The target is a HotDog ACOT-type domain-containing protein from Lactobacillaceae.

Target sequence: MAFYQEKTGEFYVEANQLNHLNILHGGELFKHCDAAIGLLASRYAGSRVLTVAVKAFNFRKIALVGELICFNVTLLSTSKKTMTFYAEITARTFEGDSRVIGEAVFVFVAVNHDLETIKIKPFKPTDDGQIDYIHKIQNHFHLN

Starting minibinder sequence: SSKEKKELKKELRKLFQKVIDFFFDGGELKLEFEFRNYDPRVLQLLFKFIDALAENAKNKEEAKKVMEKIIDDFFKKQ

Predicted starting complex, target first:
């Protein structure tokens, strides 16, 4: 079973979030994605966190007013001070149909009250299904 | 340092141009960037730029003016 994976940061697309082409602003999606990943990162680290890199943010398809945007966030790896996360981004109609509209890879650090980086516990997945899932993503984005 | 500010300014212009091209040409928005020295103000600056484009820019020429204003204001406060 995935143990640092979470569906989080859900929001409904509102009319004021659309650009002049009636498409969800990529900036709204990016801001929500950063916040959604940050929730899981802060829980993993047990501290405040900061985004230090975006390795990928691919927003490929549009979302319409009234659709629910969901982030399925997975911890991929850690270094001494960093955490690397993947987010699969889906849009769901109110009839229940879901589709992938994008994906992201973000890097976070844990920080103390003075915004100094602190060490984080190593992430060591042991489940074969989880390891395979993580490796496929890492290979796809050239993260190794 | 003055070299570090020039390099960051150049990197910000490249990043913001990708956002401009996405807003007006469509297609896929692909972003890749790294923040040196863990400066959260750079990410906040990107958020500010995205919001300003959505509210203020009718075309790429106006978008570039918004970009330059935001970048200039950020570096004036340094």
């Amino acid at each position: 079973m995935a143990f640092y994976q979470e569906k989080t940061g859900e929001f409904y697309v509102e009319a004021n979030q659309l650009n002049h082409l009636n498409i969800l602003h990529g900036g709204e999606l990016f801001k929500h994605c950063d916040a959604a990943i940050g929730l899981l990162a802060s829980r993993y680290a047990g501290s405040r966190v900061l985004t230090v890199a975006v390795k990928a943010f691919n927003f490929r398809k549009i979302a319409l007013v009234g659709e629910l945007i969901c982030f399925n966030v997975t911890l991929l790896s850690t270094s001494k001070k960093t955490m690397t996360f993947y987010a699969e981004i889906t849009a769901r109609t109110f009839e229940g149909d879901s589709r992938v509209i994008g994906e992201a890879v973000f890097v976070f650090v844990a920080v103390n009250h003075d915004l100094e980086t602190i060490k984080i516990k190593p992430f060591k997945p042991t489940d074969d299904g989880q390891i395979d899932y993580i490796h496929k993503i890492q290979n796809h984005f050239h993260l190794n | 340092s003055s070299k570090e500010k020039k390099e960051l300014k150049k990197e910000l212009r490249k990043l913001f141009q990708k956002v401009i091209d996405f807003f007006f040409d469509g297609g896929e928005l692909k972003l890749e960037f790294e923040f040196r020295n863990y400066d959260p103000r750079v990410l906040q600056l990107l958020f500010k730029f995205i919001d300003a484009l959505a509210e203020n820019a009718k075309n790429k020429e106006e978008a570039k003016k918004v970009m330059e204003k935001i970048i200039d204001d950020f570096f004036k406060k340094q």

All structures and binding effects described here are computed rather than measured.

Introduced into the starting design, which serves as the first parent sequence, Leu29Ala produces no net change in predicted binding. Leu29, on the binder's strand, rests against target Phe57 and shares a backbone hydrogen bond with target Phe59, whereas alanine only grazes them. Binder Leu31 and Leu43 also lose contacts, but binder Phe22, Phe23 and Phe24 gain some, which may compensate. The parent sequence is retained.

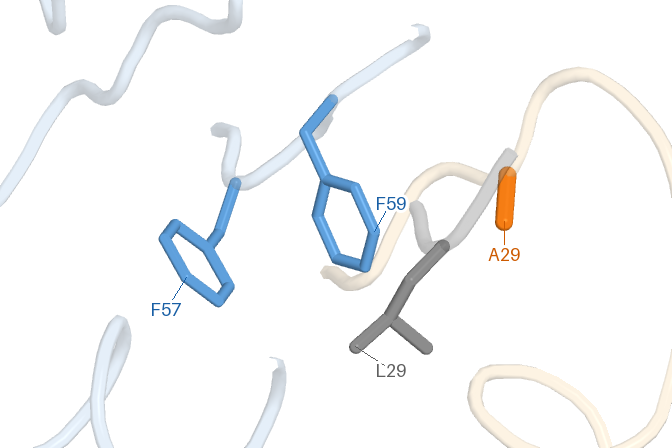
Leu29Ala near target Phe57 and Phe59, with the old side chain in gray, the new one in orange and target residues in blue. Only one of the repeated predictions is pictured each time, with dashes for its possible hydrogen bonds; the text goes by what most predictions agree on, which may be fewer bonds.

The predicted effect of Phe22Gln is unfavorable for binding. Phe22, in the binder's first helix, lies against target Phe59, and a polar amide is probably a poor substitute in this pairing of aromatic rings. The variant cannot be placed reliably on the target, so its contacts are unknown. It is discarded.

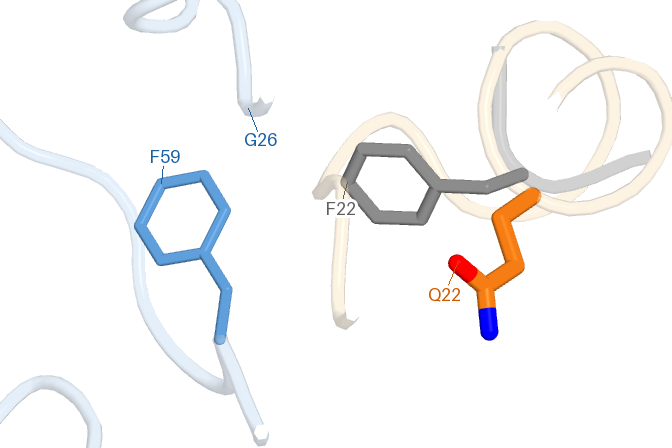
Phe22Gln, with the variant laid onto the parent's pose, beside target Gly26 and Phe59.

With Phe23Met, binding is expected to hold. Phe23, also in the binder's first helix, has no consistent partner on the target. Methionine forms a hydrogen bond to target Asn19, but through its backbone, so the exchange of hydrophobic side chains appears to add little. The parent sequence is unchanged.

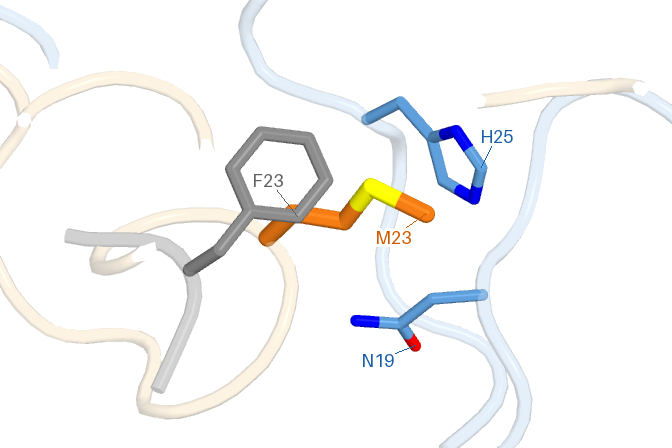
Phe23Met near target Asn19 and His25.

In the parent sequence, Tyr38Phe + Leu43Thr produces no net change in computed binding. Binder loop residue Tyr38 touches target Val52, Val109 and Thr117; phenylalanine, lacking the hydroxyl, touches target Leu50 and Val52. In the binder's second helix, position 43 trades packing against target Phe30 and Thr51 for a hydrogen bond to the Thr51 backbone. The binder shifts, and its Phe35 loses a backbone hydrogen bond with target Val52. Gains and losses seem to balance, and neither mutation is kept.

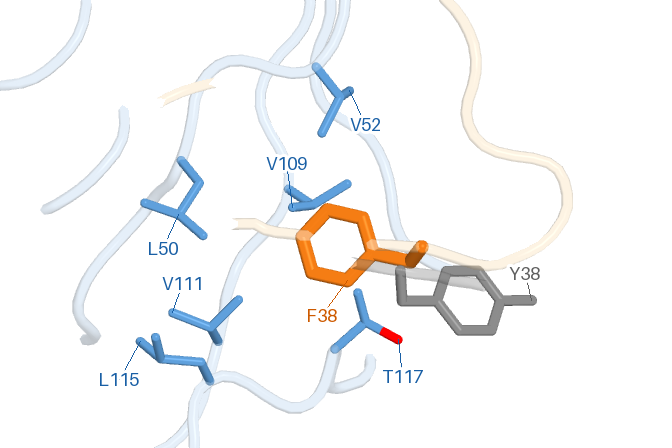
Tyr38Phe, with the old binder laid onto the new pose, among target residues including Leu50, Val52, Val109 and Thr117.

The modelled effect of Phe47Met is neutral for binding. From the binder's second helix, methionine reaches target Phe30, Lys31 and Asp34 just as phenylalanine does, suggesting that this packing does not require a ring. The mutation is not carried forward.

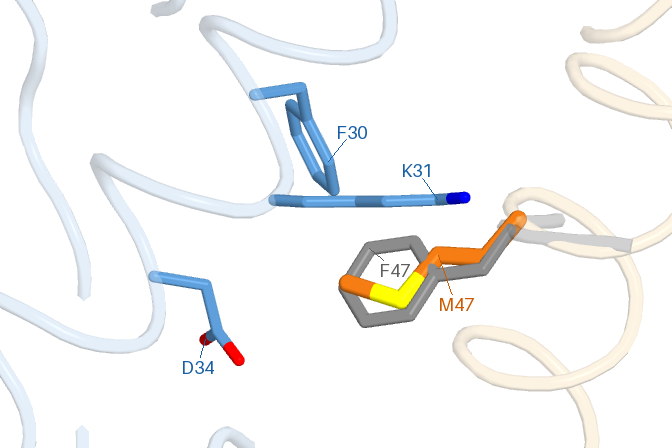
Phe47Met beside target Phe30, Lys31 and Asp34.

With Leu31Ala + Glu34Asp, predicted binding worsens. Both mutations shorten side chains on the binder's strand. Leu31 ordinarily contacts target Phe30 and Phe57 and pairs with the Phe57 backbone, while binder Glu34 lies against target Ala53 and forms a salt bridge with target Lys55. Reduced reach could weaken either set of contacts, but the variant has no dependable bound model and the two effects cannot be separated. The parent sequence stands.

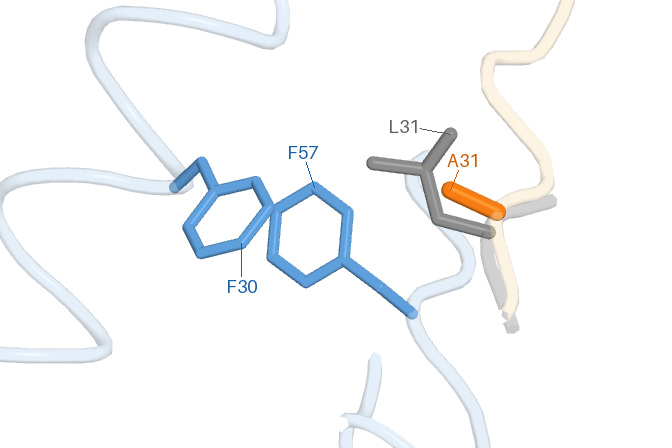
Leu31Ala near target Phe30 and Phe57.

Introduced into the parent sequence, Leu31Glu + Leu46Ile produces a predicted loss in binding. Both binder leucines touch target Phe30, one from the strand and one from the second helix. A charge beside the target's aromatic rings is plausibly costly, and β-branched isoleucine may suit the helix less well. The variant's placement is too uncertain to check either explanation, and it is set aside.

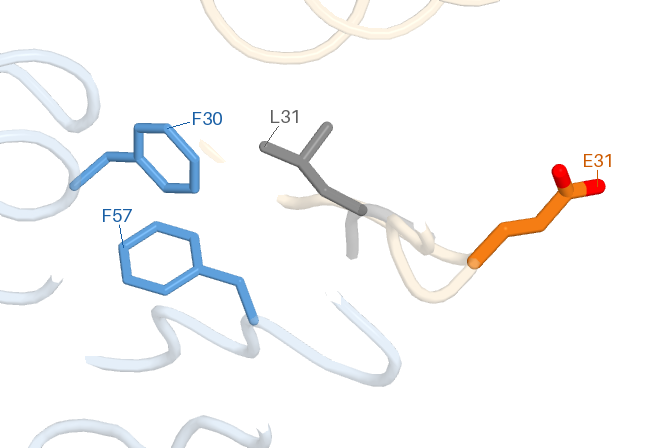
Leu31Glu, with the variant laid onto the parent's pose, beside target Phe30 and Phe57.

The computed effect of Phe23Glu is strongly favorable for binding. Where phenylalanine has no lasting contact, glutamate lies against target His25, hydrogen-bonds to it, and bonds through its backbone to target Asn19. Nearby, binder Phe22 and Leu29 gain contact with target Gly26, and binder Phe24 with target His20. Since methionine also makes the Asn19 bond without benefit, the gain probably comes from offering a carboxylate to this polar target loop. This variant becomes the parent sequence.

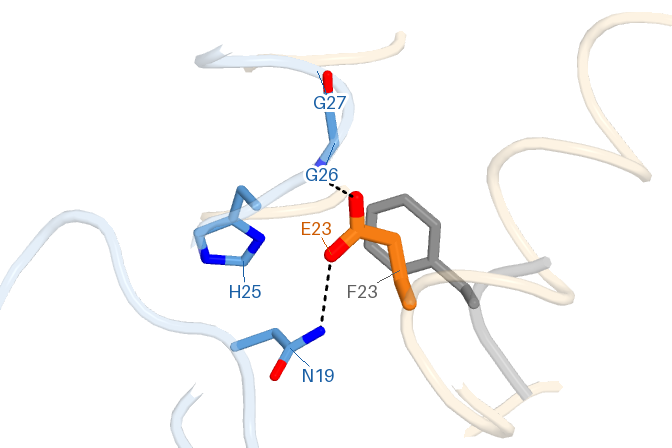
Phe23Glu among target Asn19, His25, Gly26 and Gly27.

With Phe47Tyr + Ala54Lys, predicted binding improves. Both positions lie in the binder's second helix. Tyrosine stays against target Lys31 and exchanges packing on target Phe30 and Asp34 for a hydrogen bond to Asp34. Lysine preserves alanine's contact with target His25 and adds a salt bridge to target Glu28. Binder Glu23 also gains a bond to the backbone of target Gly27. Each new side chain complements an acidic group, so either or both may contribute, and both enter the parent sequence.

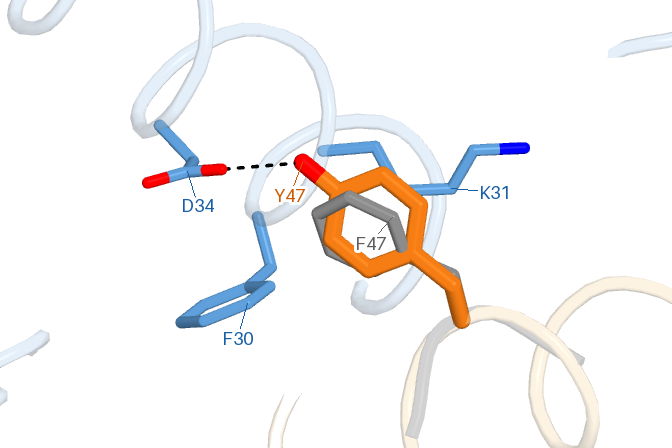
Phe47Tyr beside target Phe30, Lys31 and Asp34.

Made in this new parent sequence, Leu43Phe produces a loss in modelled binding. Leucine touches only target Phe30, whereas the ring also reaches target Asp34 and Thr51, and binder Glu34 gains a salt bridge with target Lys55. These added contacts do not explain the loss, although a bulky nonpolar ring may sit poorly beside the aspartate. Leucine is retained.

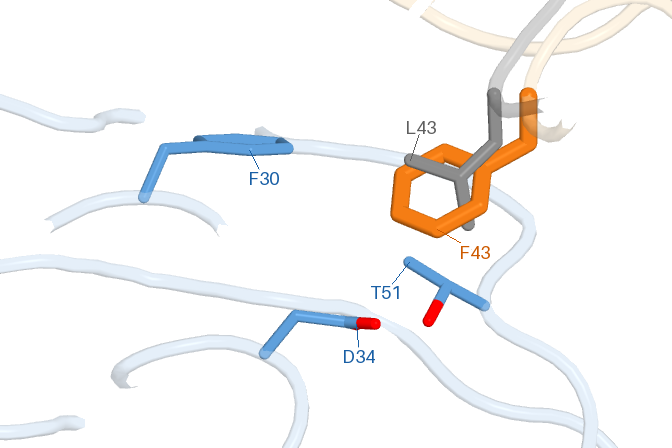
Leu43Phe near target Phe30, Asp34 and Thr51.

The predicted effect of Gly26Ala + Leu43Phe is strongly unfavorable for binding. Binder Phe43 makes the same contacts as before, and binder Tyr38 loses target Thr117. Binder loop position 26 only brushes target Leu21, whether glycine or alanine. Because the penalty exceeds that of Leu43Phe alone, alanine appears to add a cost, perhaps because the loop needs backbone angles that favor glycine. Neither mutation is kept.

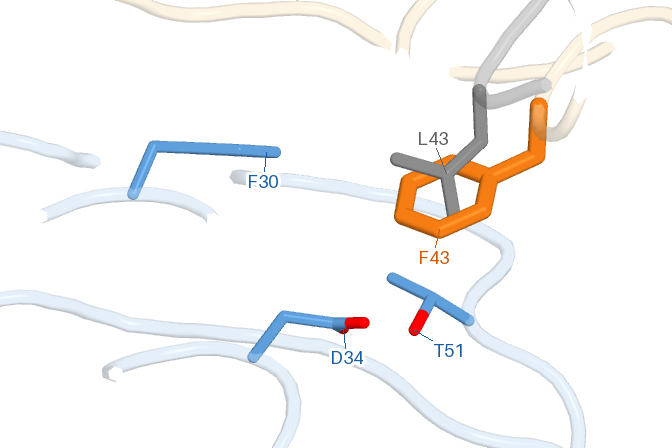
Leu43Phe in the double variant, beside target Phe30, Asp34 and Thr51.

With Leu31Val + Ala57Glu, computed binding worsens sharply. Valine preserves the packing and backbone bond with target Phe57 but no longer reaches target Phe30. In a binder loop, Ala57 bonds through its backbone to target His20, whereas glutamate merely skims that region. Binder Phe33 and Glu34 lose packing too, although binder Glu23 and Tyr47 gain contacts. Either mutation could be responsible, and both are dropped.

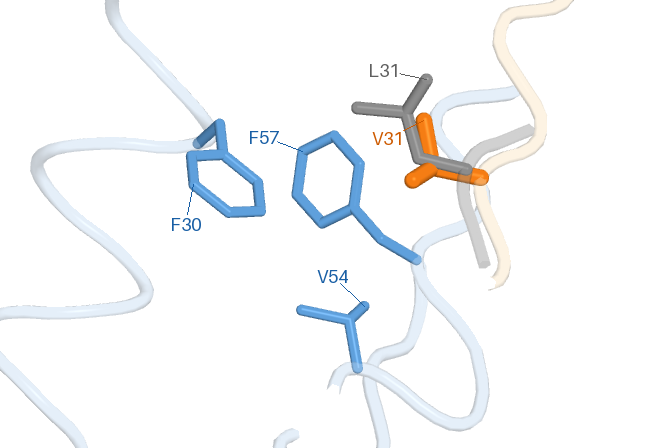
Leu31Val among target Phe30, Val54 and Phe57.

Introduced into the parent sequence, Val19Phe + Lys30Asn produces a predicted gain in binding. Val19, in the binder's first helix, makes no stable contact, but phenylalanine reaches target Gly26, Gly27 and Phe30, where the glycines presumably leave room for a ring. On the binder's strand, asparagine keeps lysine's contact with target Asn58 and adds a hydrogen bond to it. Packing rearranges nearby: binder Leu31 moves from target Phe30 to Val54, and binder Phe33 stops packing against both. The mutations are not tested separately, and they pass together into the parent sequence.

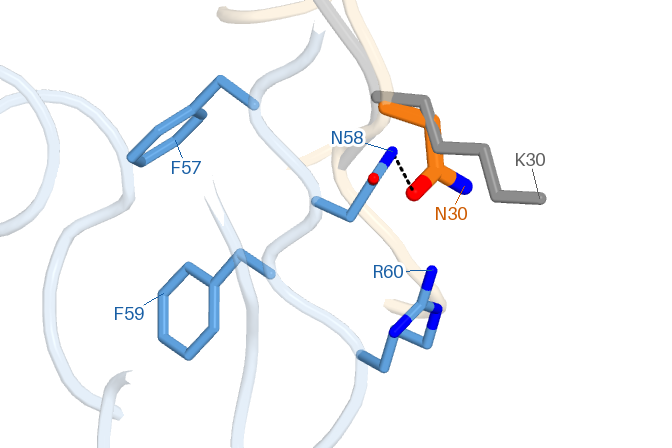
Lys30Asn beside target Phe57, Asn58, Phe59 and Arg60.

The expected effect of Phe22Ile + Leu46Phe is strongly unfavorable for binding. Binder Phe22 by now nestles against target Ile23, Gly26 and Phe59, and isoleucine holds none of these contacts. Binder position 46 touches target Phe30 with either side chain. Although the strand regains some packing, binder Phe19 loses target Phe30, and binder Glu23 loses its hydrogen bond to target His25. As with Phe22Gln, removal of the ring is a likely cause, but crowding by the larger residue at 46 may contribute. The variant is discarded.

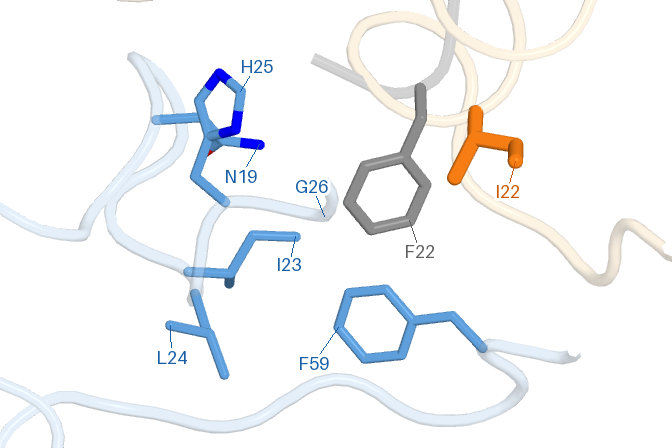
Phe22Ile among target residues including Ile23, His25, Gly26 and Phe59.

With Asn30Lys + Tyr38His, modelled binding worsens greatly. Restoring lysine removes the hydrogen bond to target Asn58 and leaves only glancing contact. The smaller histidine keeps target Val52 but loses Val109 and Thr117. Binder Glu23 also loses contacts with target Asn19, His25 and Gly26, which suggests a disturbance beyond the mutated sites. The loss cannot be assigned to one mutation, and the parent sequence is retained.

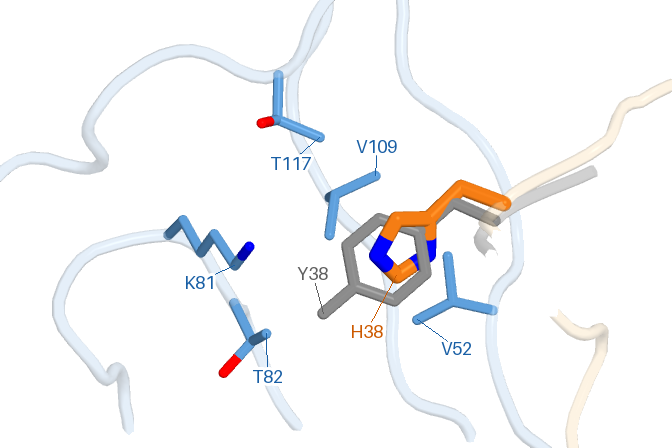
Tyr38His among target Val52, Lys81, Thr82, Val109 and Thr117.

In the parent sequence, Phe24Met produces no net change in predicted binding. Either side chain extends from the binder's first helix to rest on target His20, so a flexible nonpolar group seems to serve as well as a ring. Phenylalanine stays.

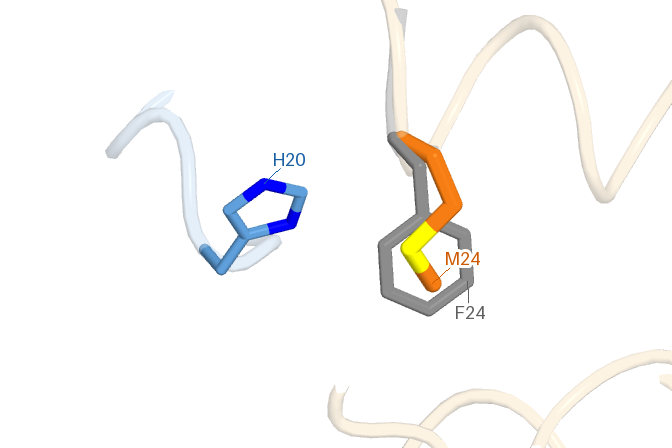
Phe24Met beside target His20.

The best design overall carries Val19Phe + Phe23Glu + Lys30Asn + Phe47Tyr + Ala54Lys. It has a confidently modelled interface and is predicted to bind far better than the starting design.

Final sequence: SSKEKKELKKELRKLFQKFIDFEFDGGELNLEFEFRNYDPRVLQLLYKFIDALKENAKNKEEAKKVMEKIIDDFFKKQ

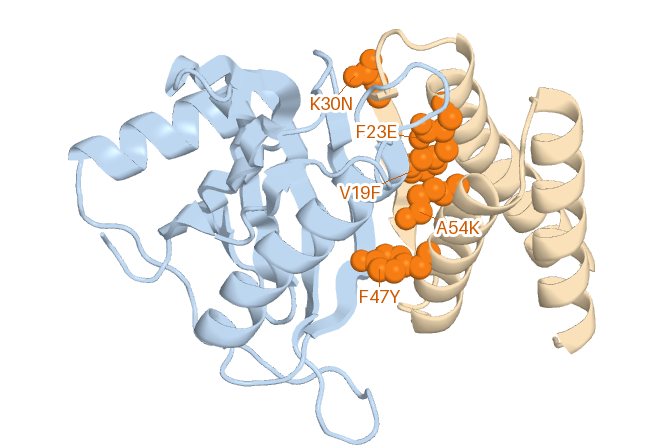
The whole final complex, with the target in pale blue, the binder in pale orange and side chains that differ from the start as orange spheres.

Against this target, the predictions favor a binder strand whose positions 29, 31, 33 and 35 pair with the backbone of target Phe59, Phe57, Val54 and Val52. Around it they favor hydrophobic packing: binder Phe22 against target Phe59, binder Leu31 against target Phe57, binder Phe19 over target Gly26, Gly27 and Phe30, and binder Tyr38 against target Val52 and Val109. The clearest polar preference is glutamate at binder position 23, facing target Asn19 and His25. Binder Asn30, Tyr47 and Lys54 supply partners for target Asn58, Asp34 and Glu28, respectively, although they, like Phe19, are supported only by paired mutations.

Binder positions 24 and 29 tolerate the substitutions tried. The predictions disfavor removing the ring at binder position 22 or adding one at 43 and, on the weaker evidence of double variants, shortening or charging Leu31, replacing the binder's Gly26, or placing histidine at 38. Additional contacts alone do not assure better predicted binding; the gains accompany side chains that match the shape and polarity of the surface they face.